The starting design is a nanobody, modelled lying across a largely helical face of its target, an Anoxybacillus protein annotated as an inhibitor of the KinA sporulation pathway. All structures and binding effects described here are computed predictions, not measurements.

Target, possibly one domain of the full protein: MVQLTNAQFEMVQQYAALLDTIEEGFEYIEESFMNYERTQGDEILADIFEAFSRINQTNVQLSHLFAEEQEIVKHLQLFAGVLEEAFKLDGKLDDANFKQQVIQQQLSPAFQAWKLSIQQALKKYMEQ

Starting nanobody: QVQLQESGGGLVQPGGSLRLSCAASGSISIINPMGWYRQAPGKQREPVAISGRFGAPEYAEPVKGRFTISRDNAQNKVYLQMNSLKPEDTAVYYCWLMSLRLAELSWGQGTQVTVSS

Structure prediction before any mutation:
Amino acid sequence: MVQLTNAQFEMVQQYAALLDTIEEGFEYIEESFMNYERTQGDEILADIFEAFSRINQTNVQLSHLFAEEQEIVKHLQLFAGVLEEAFKLDGKLDDANFKQQVIQQQLSPAFQAWKLSIQQALKKYMEQ
Amino acid sequence: QVQLQESGGGLVQPGGSLRLSCAASGSISIINPMGWYRQAPGKQREPVAISGRFGAPEYAEPVKGRFTISRDNAQNKVYLQMNSLKPEDTAVYYCWLMSLRLAELSWGQGTQVTVSS
Repeated sequence: MVQLTNAQFEMVQQYAALLDTIEEGFEYIEESFMNYERTQGDEILADIFEAFSRINQTNVQLSHLFAEEQEIVKHLQLFAGVLEEAFKLDGKLDDANFKQQVIQQQLSPAFQAWKLSIQQALKKYMEQ
Repeated sequence: QVQLQESGGGLVQPGGSLRLSCAASGSISIINPMGWYRQAPGKQREPVAISGRFGAPEYAEPVKGRFTISRDNAQNKVYLQMNSLKPEDTAVYYCWLMSLRLAELSWGQGTQVTVSS
């Protein structure tokens, strides 16, 4: 079991909180397809894509920190599948029906499944 | 940057109540979970409660049923109502906020809660 410094513990906590926040962001975006008063869906999607870049950077740090934890490293690498779904929207954000379909049917579900898997793999490092 | 300011801590007898508040300012996303951690002397910070803007609150097991988190979304404030306080609740209580736009967890300076007879 890896022994975390205070700074490393806070990095894991921030990582987990960011993942929960992105999930709330997808919930906002998905509601925005049906609720005209929620007008910030495109802005939130852009924020999520920036957060994915942050996740990639943190995944490198976590892979080094948890190098001997095979389960954790495996699930960190699976984030690539989430990015593949996100890249389907590259150059296509002006196509509203396609954007909605990819987000609802592919990207958001892939993120949620990955998030649950990595949070389960990290569970013992997020508990007291 | 986000700035957080806690208030409402103090000394209280076992079984008593306190209400903490936290105000956020700065570069805040509309997606901005807020919550409370606490740190007892010699221990790591531990989660207490979290409230997303749109979701149901979540609580750590030791405080379920005794603590209630609520928020004022218009003012970016979060509150922690702490009832039935026990000596083991003694800690510095930190407000936190995760801004999606910044992809960054921000912490307040903390407010001391002491439960002692």

Residues are numbered sequentially along each chain, without an antibody numbering scheme. In the binder's CDR1 loop, Ile30 and Ile31 rest against the target's Tyr28 and Ile44. CDR2 offers backbone hydrogen bonds to the target's Glu24. CDR3 covers the target's Leu18, Thr21 and Ile22, and its Arg101 forms salt bridges with the target's Glu43 and Asp47.

Each round alters the running best, and its substitutions carry forward only if they improve on it.

## Round 1: position 54

The binder's Phe54 changes to Tyr. In CDR2, Phe54 packs against the target's Glu24, Tyr28 and Arg38, and its backbone hydrogen-bonds to Glu24. With this substitution, the binder is predicted to bind much less avidly. The model finds no reliable placement, so the contacts cannot explain why one added hydroxyl matters so much in this sequence.

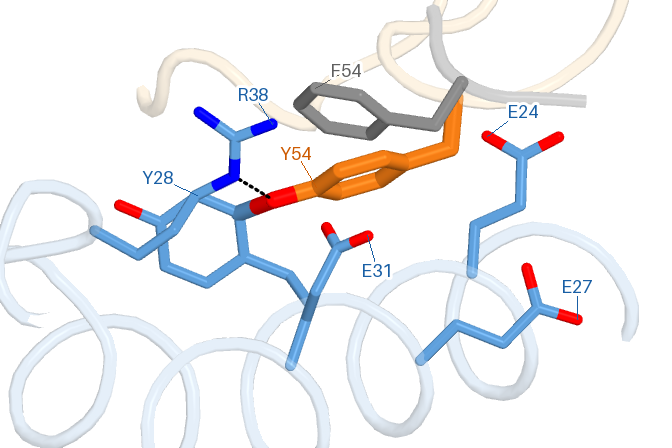
Phe54 to Tyr near the target's Glu24, Tyr28 and Arg38, with the old side chain gray, the new one orange and target residues blue. Only one of the repeated predictions is pictured each time, with dashes for its possible hydrogen bonds; the text follows the consensus of the predictions, so the two can differ.

## Round 2: position 104

The binder's Glu104, a CDR3 residue that only grazes the target's Gln14, changes to Arg. The predicted verdict for binding is severe impairment. No trustworthy complex emerges. With so little direct contact to lose, the cause may lie in how the loop holds its shape.

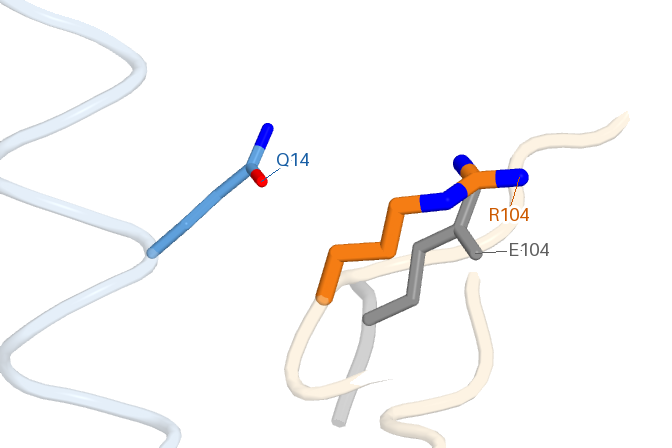
Glu104 to Arg beside the target's Gln14.

## Round 3: positions 29, 52 and 100

The binder takes Ser29 to Asn, Gly52 to Lys and Leu100 to Ser. Ser29 brushes the target's Ile44 and Asp47, Gly52 brushes Glu24, and Leu100 packs against Thr21, Ile22 and Asp47. The modelled complex appears far less stable than the running best. Its arrangement is uncertain. Losing leucine's hydrophobic bulk is a plausible cause, but any of the substitutions could be responsible.

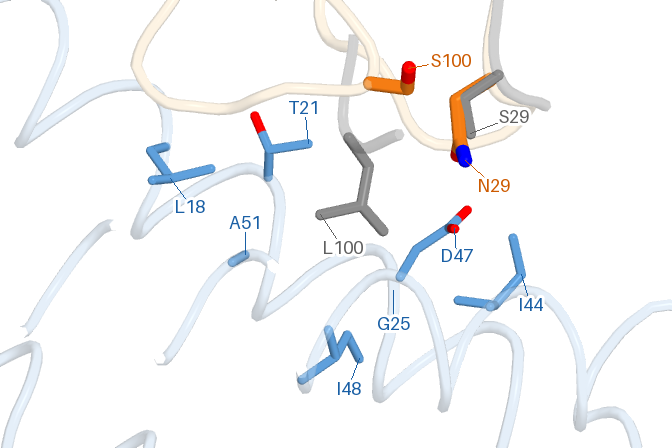
Leu100 to Ser and Ser29 to Asn, laid onto the earlier design's pose near the target's Thr21, Ile44 and Asp47.

## Round 4: position 31

The binder's Ile31 changes to His. This isoleucine nestles among the target's Thr21, Glu24, Gly25, Tyr28 and Ile44. Predicted binding afterward is sharply reduced, and the binder has no well-defined position. A flat, polar ring probably fits poorly where a branched hydrocarbon covers the helix surface left open by Gly25.

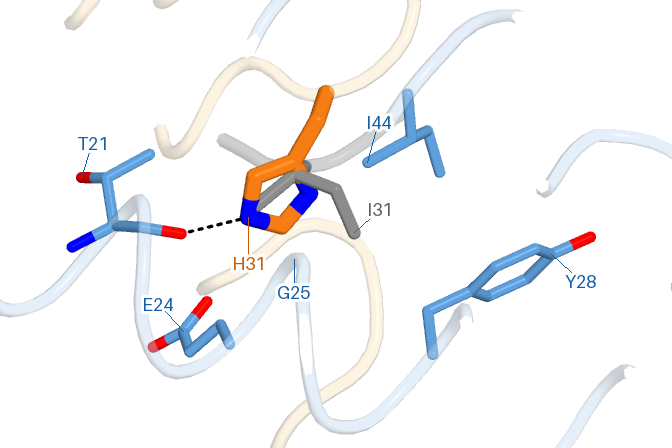
Ile31 to His among the target's Thr21, Glu24, Gly25, Tyr28 and Ile44.

## Round 5: position 104

Consider the binder's Glu104 to His, again replacing the residue that skims the target's Gln14. It is predicted to hurt binding badly. No dependable pose results. Histidine is mostly neutral, so the factor it shares with arginine may be the loss of glutamate.

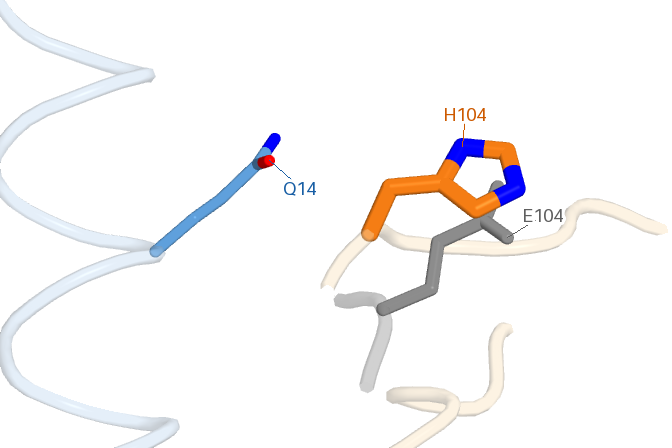
Glu104 to His beside the target's Gln14.

## Round 6: position 100

The binder's Leu100, which lies against the target's Thr21, Ile22 and Asp47, changes to Lys. The binder is expected to bind far less avidly, and the model cannot place it convincingly. Although Asp47 is a potential partner for lysine, the site is probably too hydrophobic to accept a charge. The starting design remains the running best.

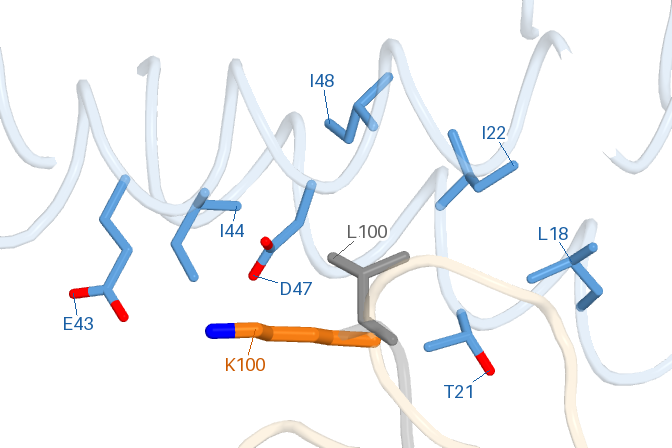
Leu100 to Lys, laid onto the earlier design's pose near the target's Thr21, Ile22, Asp47 and Ile48.

## Round 7: position 33

The binder's Pro33, which packs against the target's Thr21 from CDR1, changes to Thr. The predicted verdict is a large improvement, and this becomes the running best.

Thr33 keeps the packing and adds a hydrogen bond to Thr21. Elsewhere, the binder's Gly55 gains a backbone hydrogen bond to the target's Glu24, and its Trp96 settles against the target's Ala17. Threonine likely suits the spot because it is about as compact as proline yet can donate a hydrogen bond.

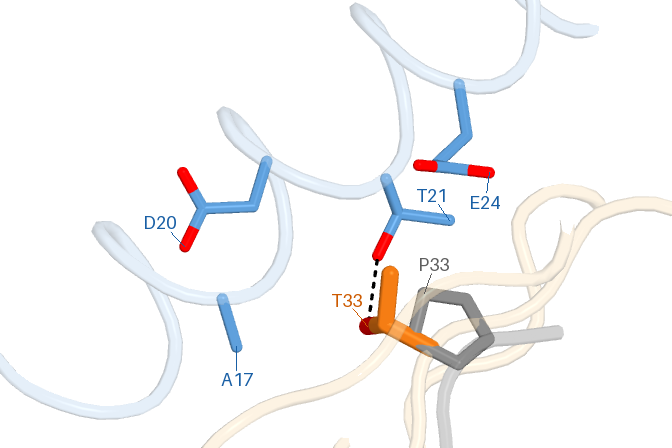
Pro33 to Thr near the target's Ala17, Asp20, Thr21 and Glu24.

## Round 8: position 102

The binder's Leu102, which holds the target's Arg54 through a backbone hydrogen bond, changes to Phe. The modelled complex appears about as stable as the running best, so Leu102 stays. Phe102 makes the same bond, with a few contacts gained or lost elsewhere. The swap probably matters little because the main chain does the work here.

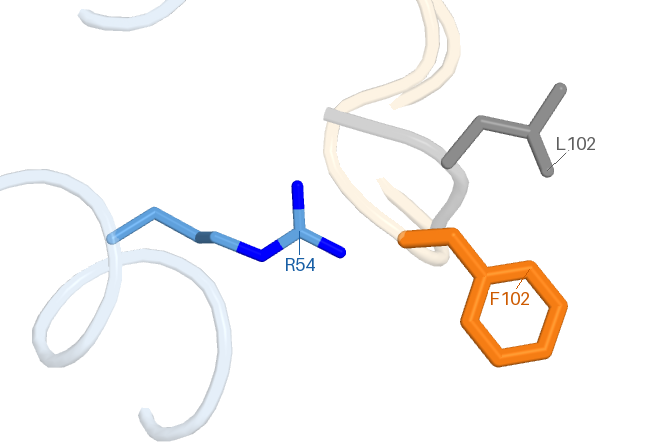
Leu102 to Phe beside the target's Arg54.

## Round 9: positions 32, 53 and 55

The binder takes Asn32 to Tyr, Arg53 to Lys and Gly55 to Arg. Asn32 hardly reaches the target's Thr21, while Arg53 and Gly55 bond to the target's Glu24 through their backbones. Predicted binding is essentially unchanged, and none is kept.

Tyr32 stays peripheral and both backbone bonds survive. Arg55 packs against the target's Glu23, Glu24 and Glu27 and forms a salt bridge with Glu23, but also approaches the target's Lys115. Attraction and repulsion may cancel.

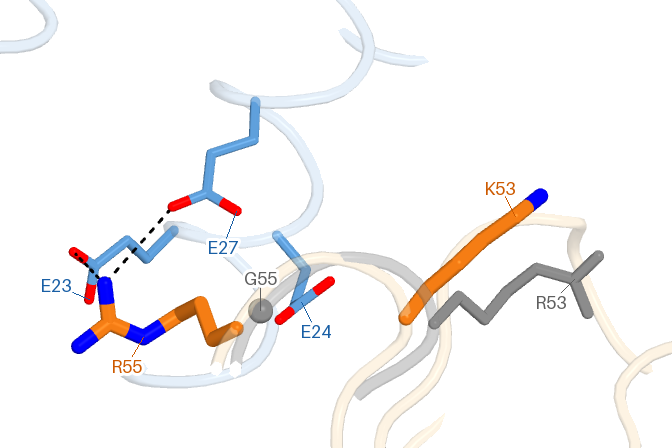
Gly55 to Arg and Arg53 to Lys near the target's Glu23, Glu24 and Glu27.

## Round 10: position 105

Consider the binder's Leu105 to Ser. This CDR3 leucine packs against the target's Gln13 and Gln14, with a backbone hydrogen bond to Gln14. The substitution is predicted to help binding, and it joins the running best.

Ser105 hydrogen-bonds to Gln14, and the binder's framework shifts. Its Tyr37 trades the target's Gln13 for a hydrogen bond to Gln14, while its Gln44 and Pro47 pack against the target's Phe9 and Gln13, respectively. The binder's Ile30 loses its packing on the target's Ile44. A smaller side chain may let the framework sit better against this helix.

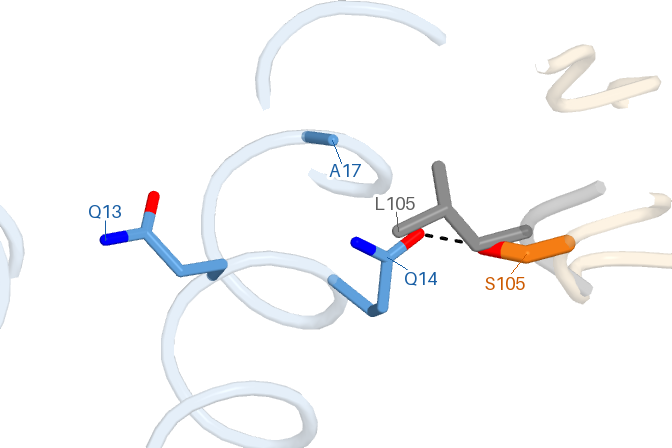
Leu105 to Ser near the target's Gln13, Gln14 and Ala17.

## Round 11: positions 29, 54 and 105

The binder takes Ser29 to Gly, Phe54 to Tyr and Ser105 to Ala. Ser29 lightly touches the target's Ile44 and Asp47, Phe54 packs against Glu24, Glu27 and Tyr28, and Ser105 bonds to Gln14. The binder is predicted to bind more avidly, and all three carry forward.

Gly29 makes no lasting contact, Ala105 only grazes Gln14, and the binder's Leu100 loses its packing on the target's Thr21. Tyr54 keeps the backbone bond to Glu24 and packs against Glu24, Tyr28 and Arg38. No single substitution can take the credit. Still, small size seems to matter more than a hydroxyl at 105, and the effect of Tyr54, so costly in round 1, apparently depends on the surrounding sequence.

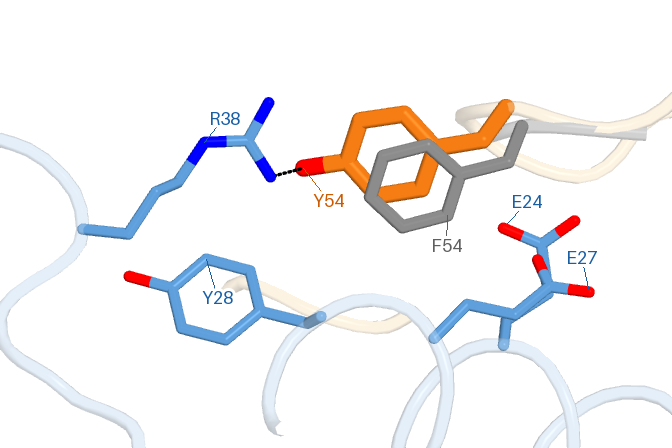
Phe54 to Tyr near the target's Glu24, Glu27, Tyr28 and Arg38.

## Round 12: positions 54, 99 and 100

The binder takes Tyr54 to Phe, Ser99 to Thr and Leu100 to Met. Tyr54 contacts the target's Glu24, Tyr28 and Arg38, Ser99 has no steady partner, and Leu100 packs against Ile22, Asp47 and Ile48. The predicted verdict is impairment, so the set is dropped.

Phe54 loses Arg38 and Thr99 brushes the target's Leu18. Met100 keeps leucine's contacts and adds a backbone bond to the target's Arg54. However, the binder's Tyr37, Met98 and Ala103 lose contacts with the target's Gln14, Thr21 and Leu18, respectively. These scattered losses may outweigh the new bond.

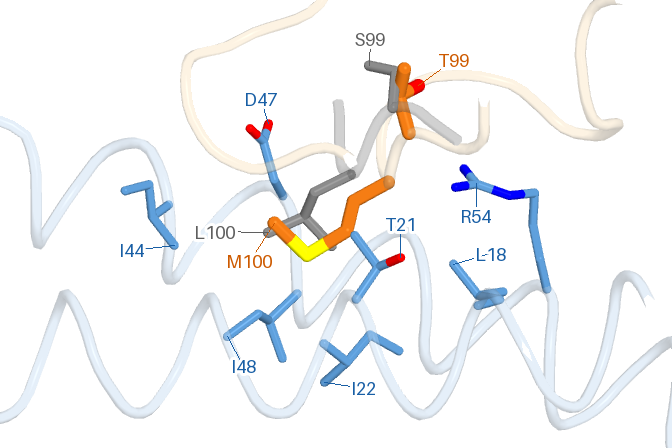
Leu100 to Met and Ser99 to Thr near the target's Leu18, Ile22, Asp47, Ile48 and Arg54.

## Round 13: positions 33, 54 and 56

The binder takes Thr33 to Phe, Tyr54 to Leu and Ala56 to Ser. Thr33 bonds to the target's Thr21, Tyr54 sits against Glu24, Tyr28 and Arg38, and Ala56 has no regular contact. The modelled complex appears much less stable than the running best.

Phe33 packs against the target's Asp20, Thr21 and Glu24 but loses the hydrogen bond. Leu54 only skims Glu24 and Arg38, Ser56 remains uninvolved, and CDR3 gives up some packing. Bulk in place of the Thr33 hydroxyl is a likely contributor, given round 7, though it is not isolated here.

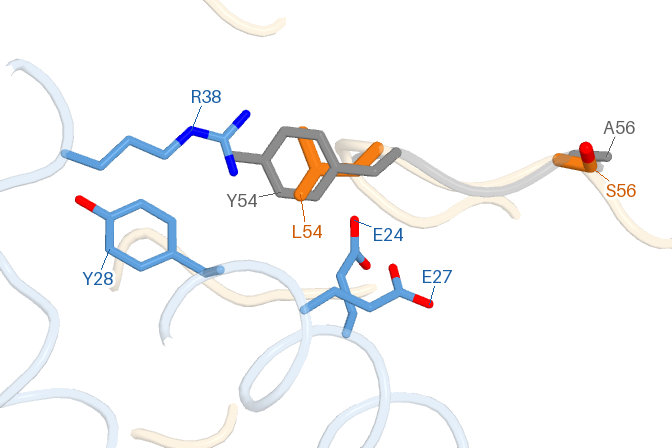
Tyr54 to Leu and Ala56 to Ser near the target's Glu24, Glu27, Tyr28 and Arg38.

## Round 14: positions 52, 53 and 54

The binder takes Gly52 to Asp, Arg53 to Ser and Tyr54 to Ile. Gly52 grazes the target's Glu24, the other two bond to it through their backbones, and Tyr54 also packs against Tyr28 and Arg38. Predicted binding is about the same, so the running best stands.

Asp52 packs against Glu24 despite their like charges, while Ser53 and Ile54 make only glancing contacts. Farther off, the binder's Trp107 meets the target's Gln14, its Glu58 moves away from the target's Asp20, and some framework packing disappears. The contacts do not clearly explain this tolerance, but an aromatic ring at 54 seems dispensable in this combination.

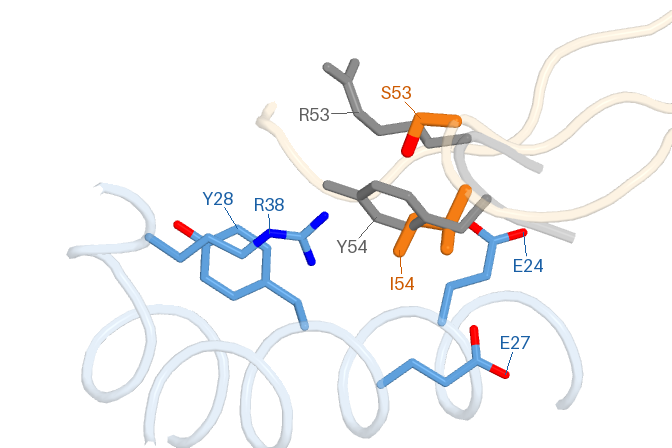
Tyr54 to Ile and Arg53 to Ser near the target's Glu24, Glu27, Tyr28 and Arg38.

## Round 15: position 53

Consider the binder's Arg53 to Lys on its own. The arginine's backbone hydrogen-bonds to the target's Glu24. The substitution is not expected to change binding, and Arg53 stays. Lys53 preserves both the bond and the charge, which probably accounts for the tie.

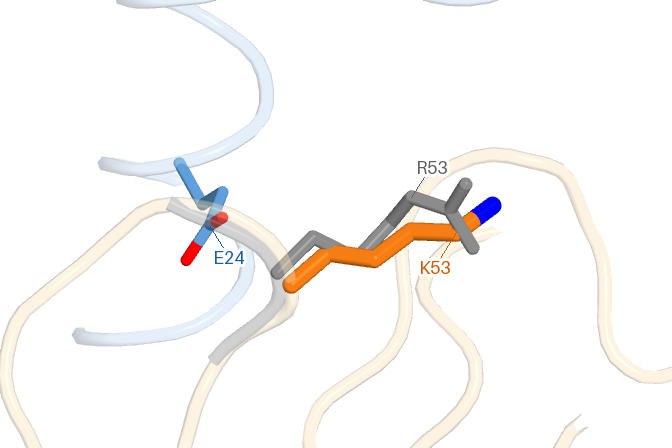
Arg53 to Lys beside the target's Glu24.

## Round 16: position 104

The binder's Glu104, now just touching the target's Arg54, changes to Trp. The binder is predicted to bind less avidly, and the substitution is dropped.

Trp104 packs against the target's Met11, Gln14, Tyr15, Leu18 and Arg54, while the binder's Pro47 loses the target's Gln13. More contact evidently need not mean a better design. Every replacement tried here removes a negative charge, which may support the loop or complement Arg54.

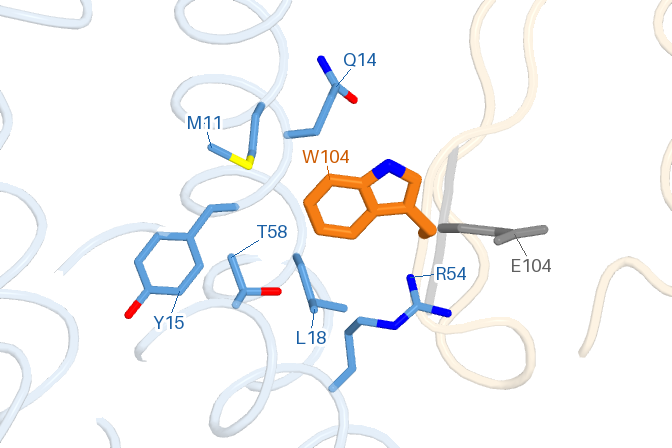
Glu104 to Trp among the target's Met11, Gln14, Tyr15, Leu18 and Arg54.

## What the target favors

The overall best is the design from round 11, which differs from the start by Ser29 to Gly, Pro33 to Thr, Phe54 to Tyr and Leu105 to Ala. It is predicted to bind far better, with a confidently modelled interface.

Final nanobody: QVQLQESGGGLVQPGGSLRLSCAASGSIGIINTMGWYRQAPGKQREPVAISGRYGAPEYAEPVKGRFTISRDNAQNKVYLQMNSLKPEDTAVYYCWLMSLRLAEASWGQGTQVTVSS

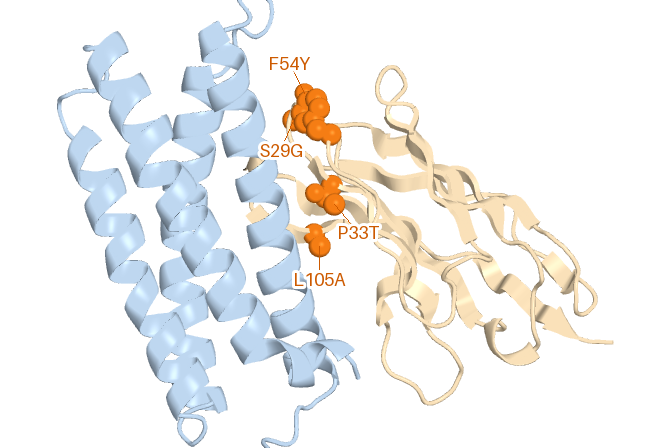
The whole final complex, with the target pale blue, the binder pale orange and side chains that differ from the start as orange spheres.

The predictions favor hydrophobic side chains at the center of the interface: the binder's Ile31 against the target's Gly25, Tyr28 and Ile44, and its Leu100 against the target's Ile22 and Ile48. The binder's Ile30, Met98 and Ala103 extend this packing, and its Arg101 pairs with the target's Glu43 and Asp47, though these four are never varied.

The clearest predicted gain comes from threonine at binder position 33, a compact hydrogen-bond partner for the target's Thr21. A small residue is favored at 105, where the binder's Tyr37 and Trp96 engage the target's Gln14 nearby. CDR2 holds the target's Glu24 largely through its backbone and tolerates several side chains, with the value of Tyr54 depending on context.

The predictions argue against polar or charged replacements at binder positions 31 and 100, against bulk at 105 and probably at 33, and against replacing Glu104, however little it seems to touch.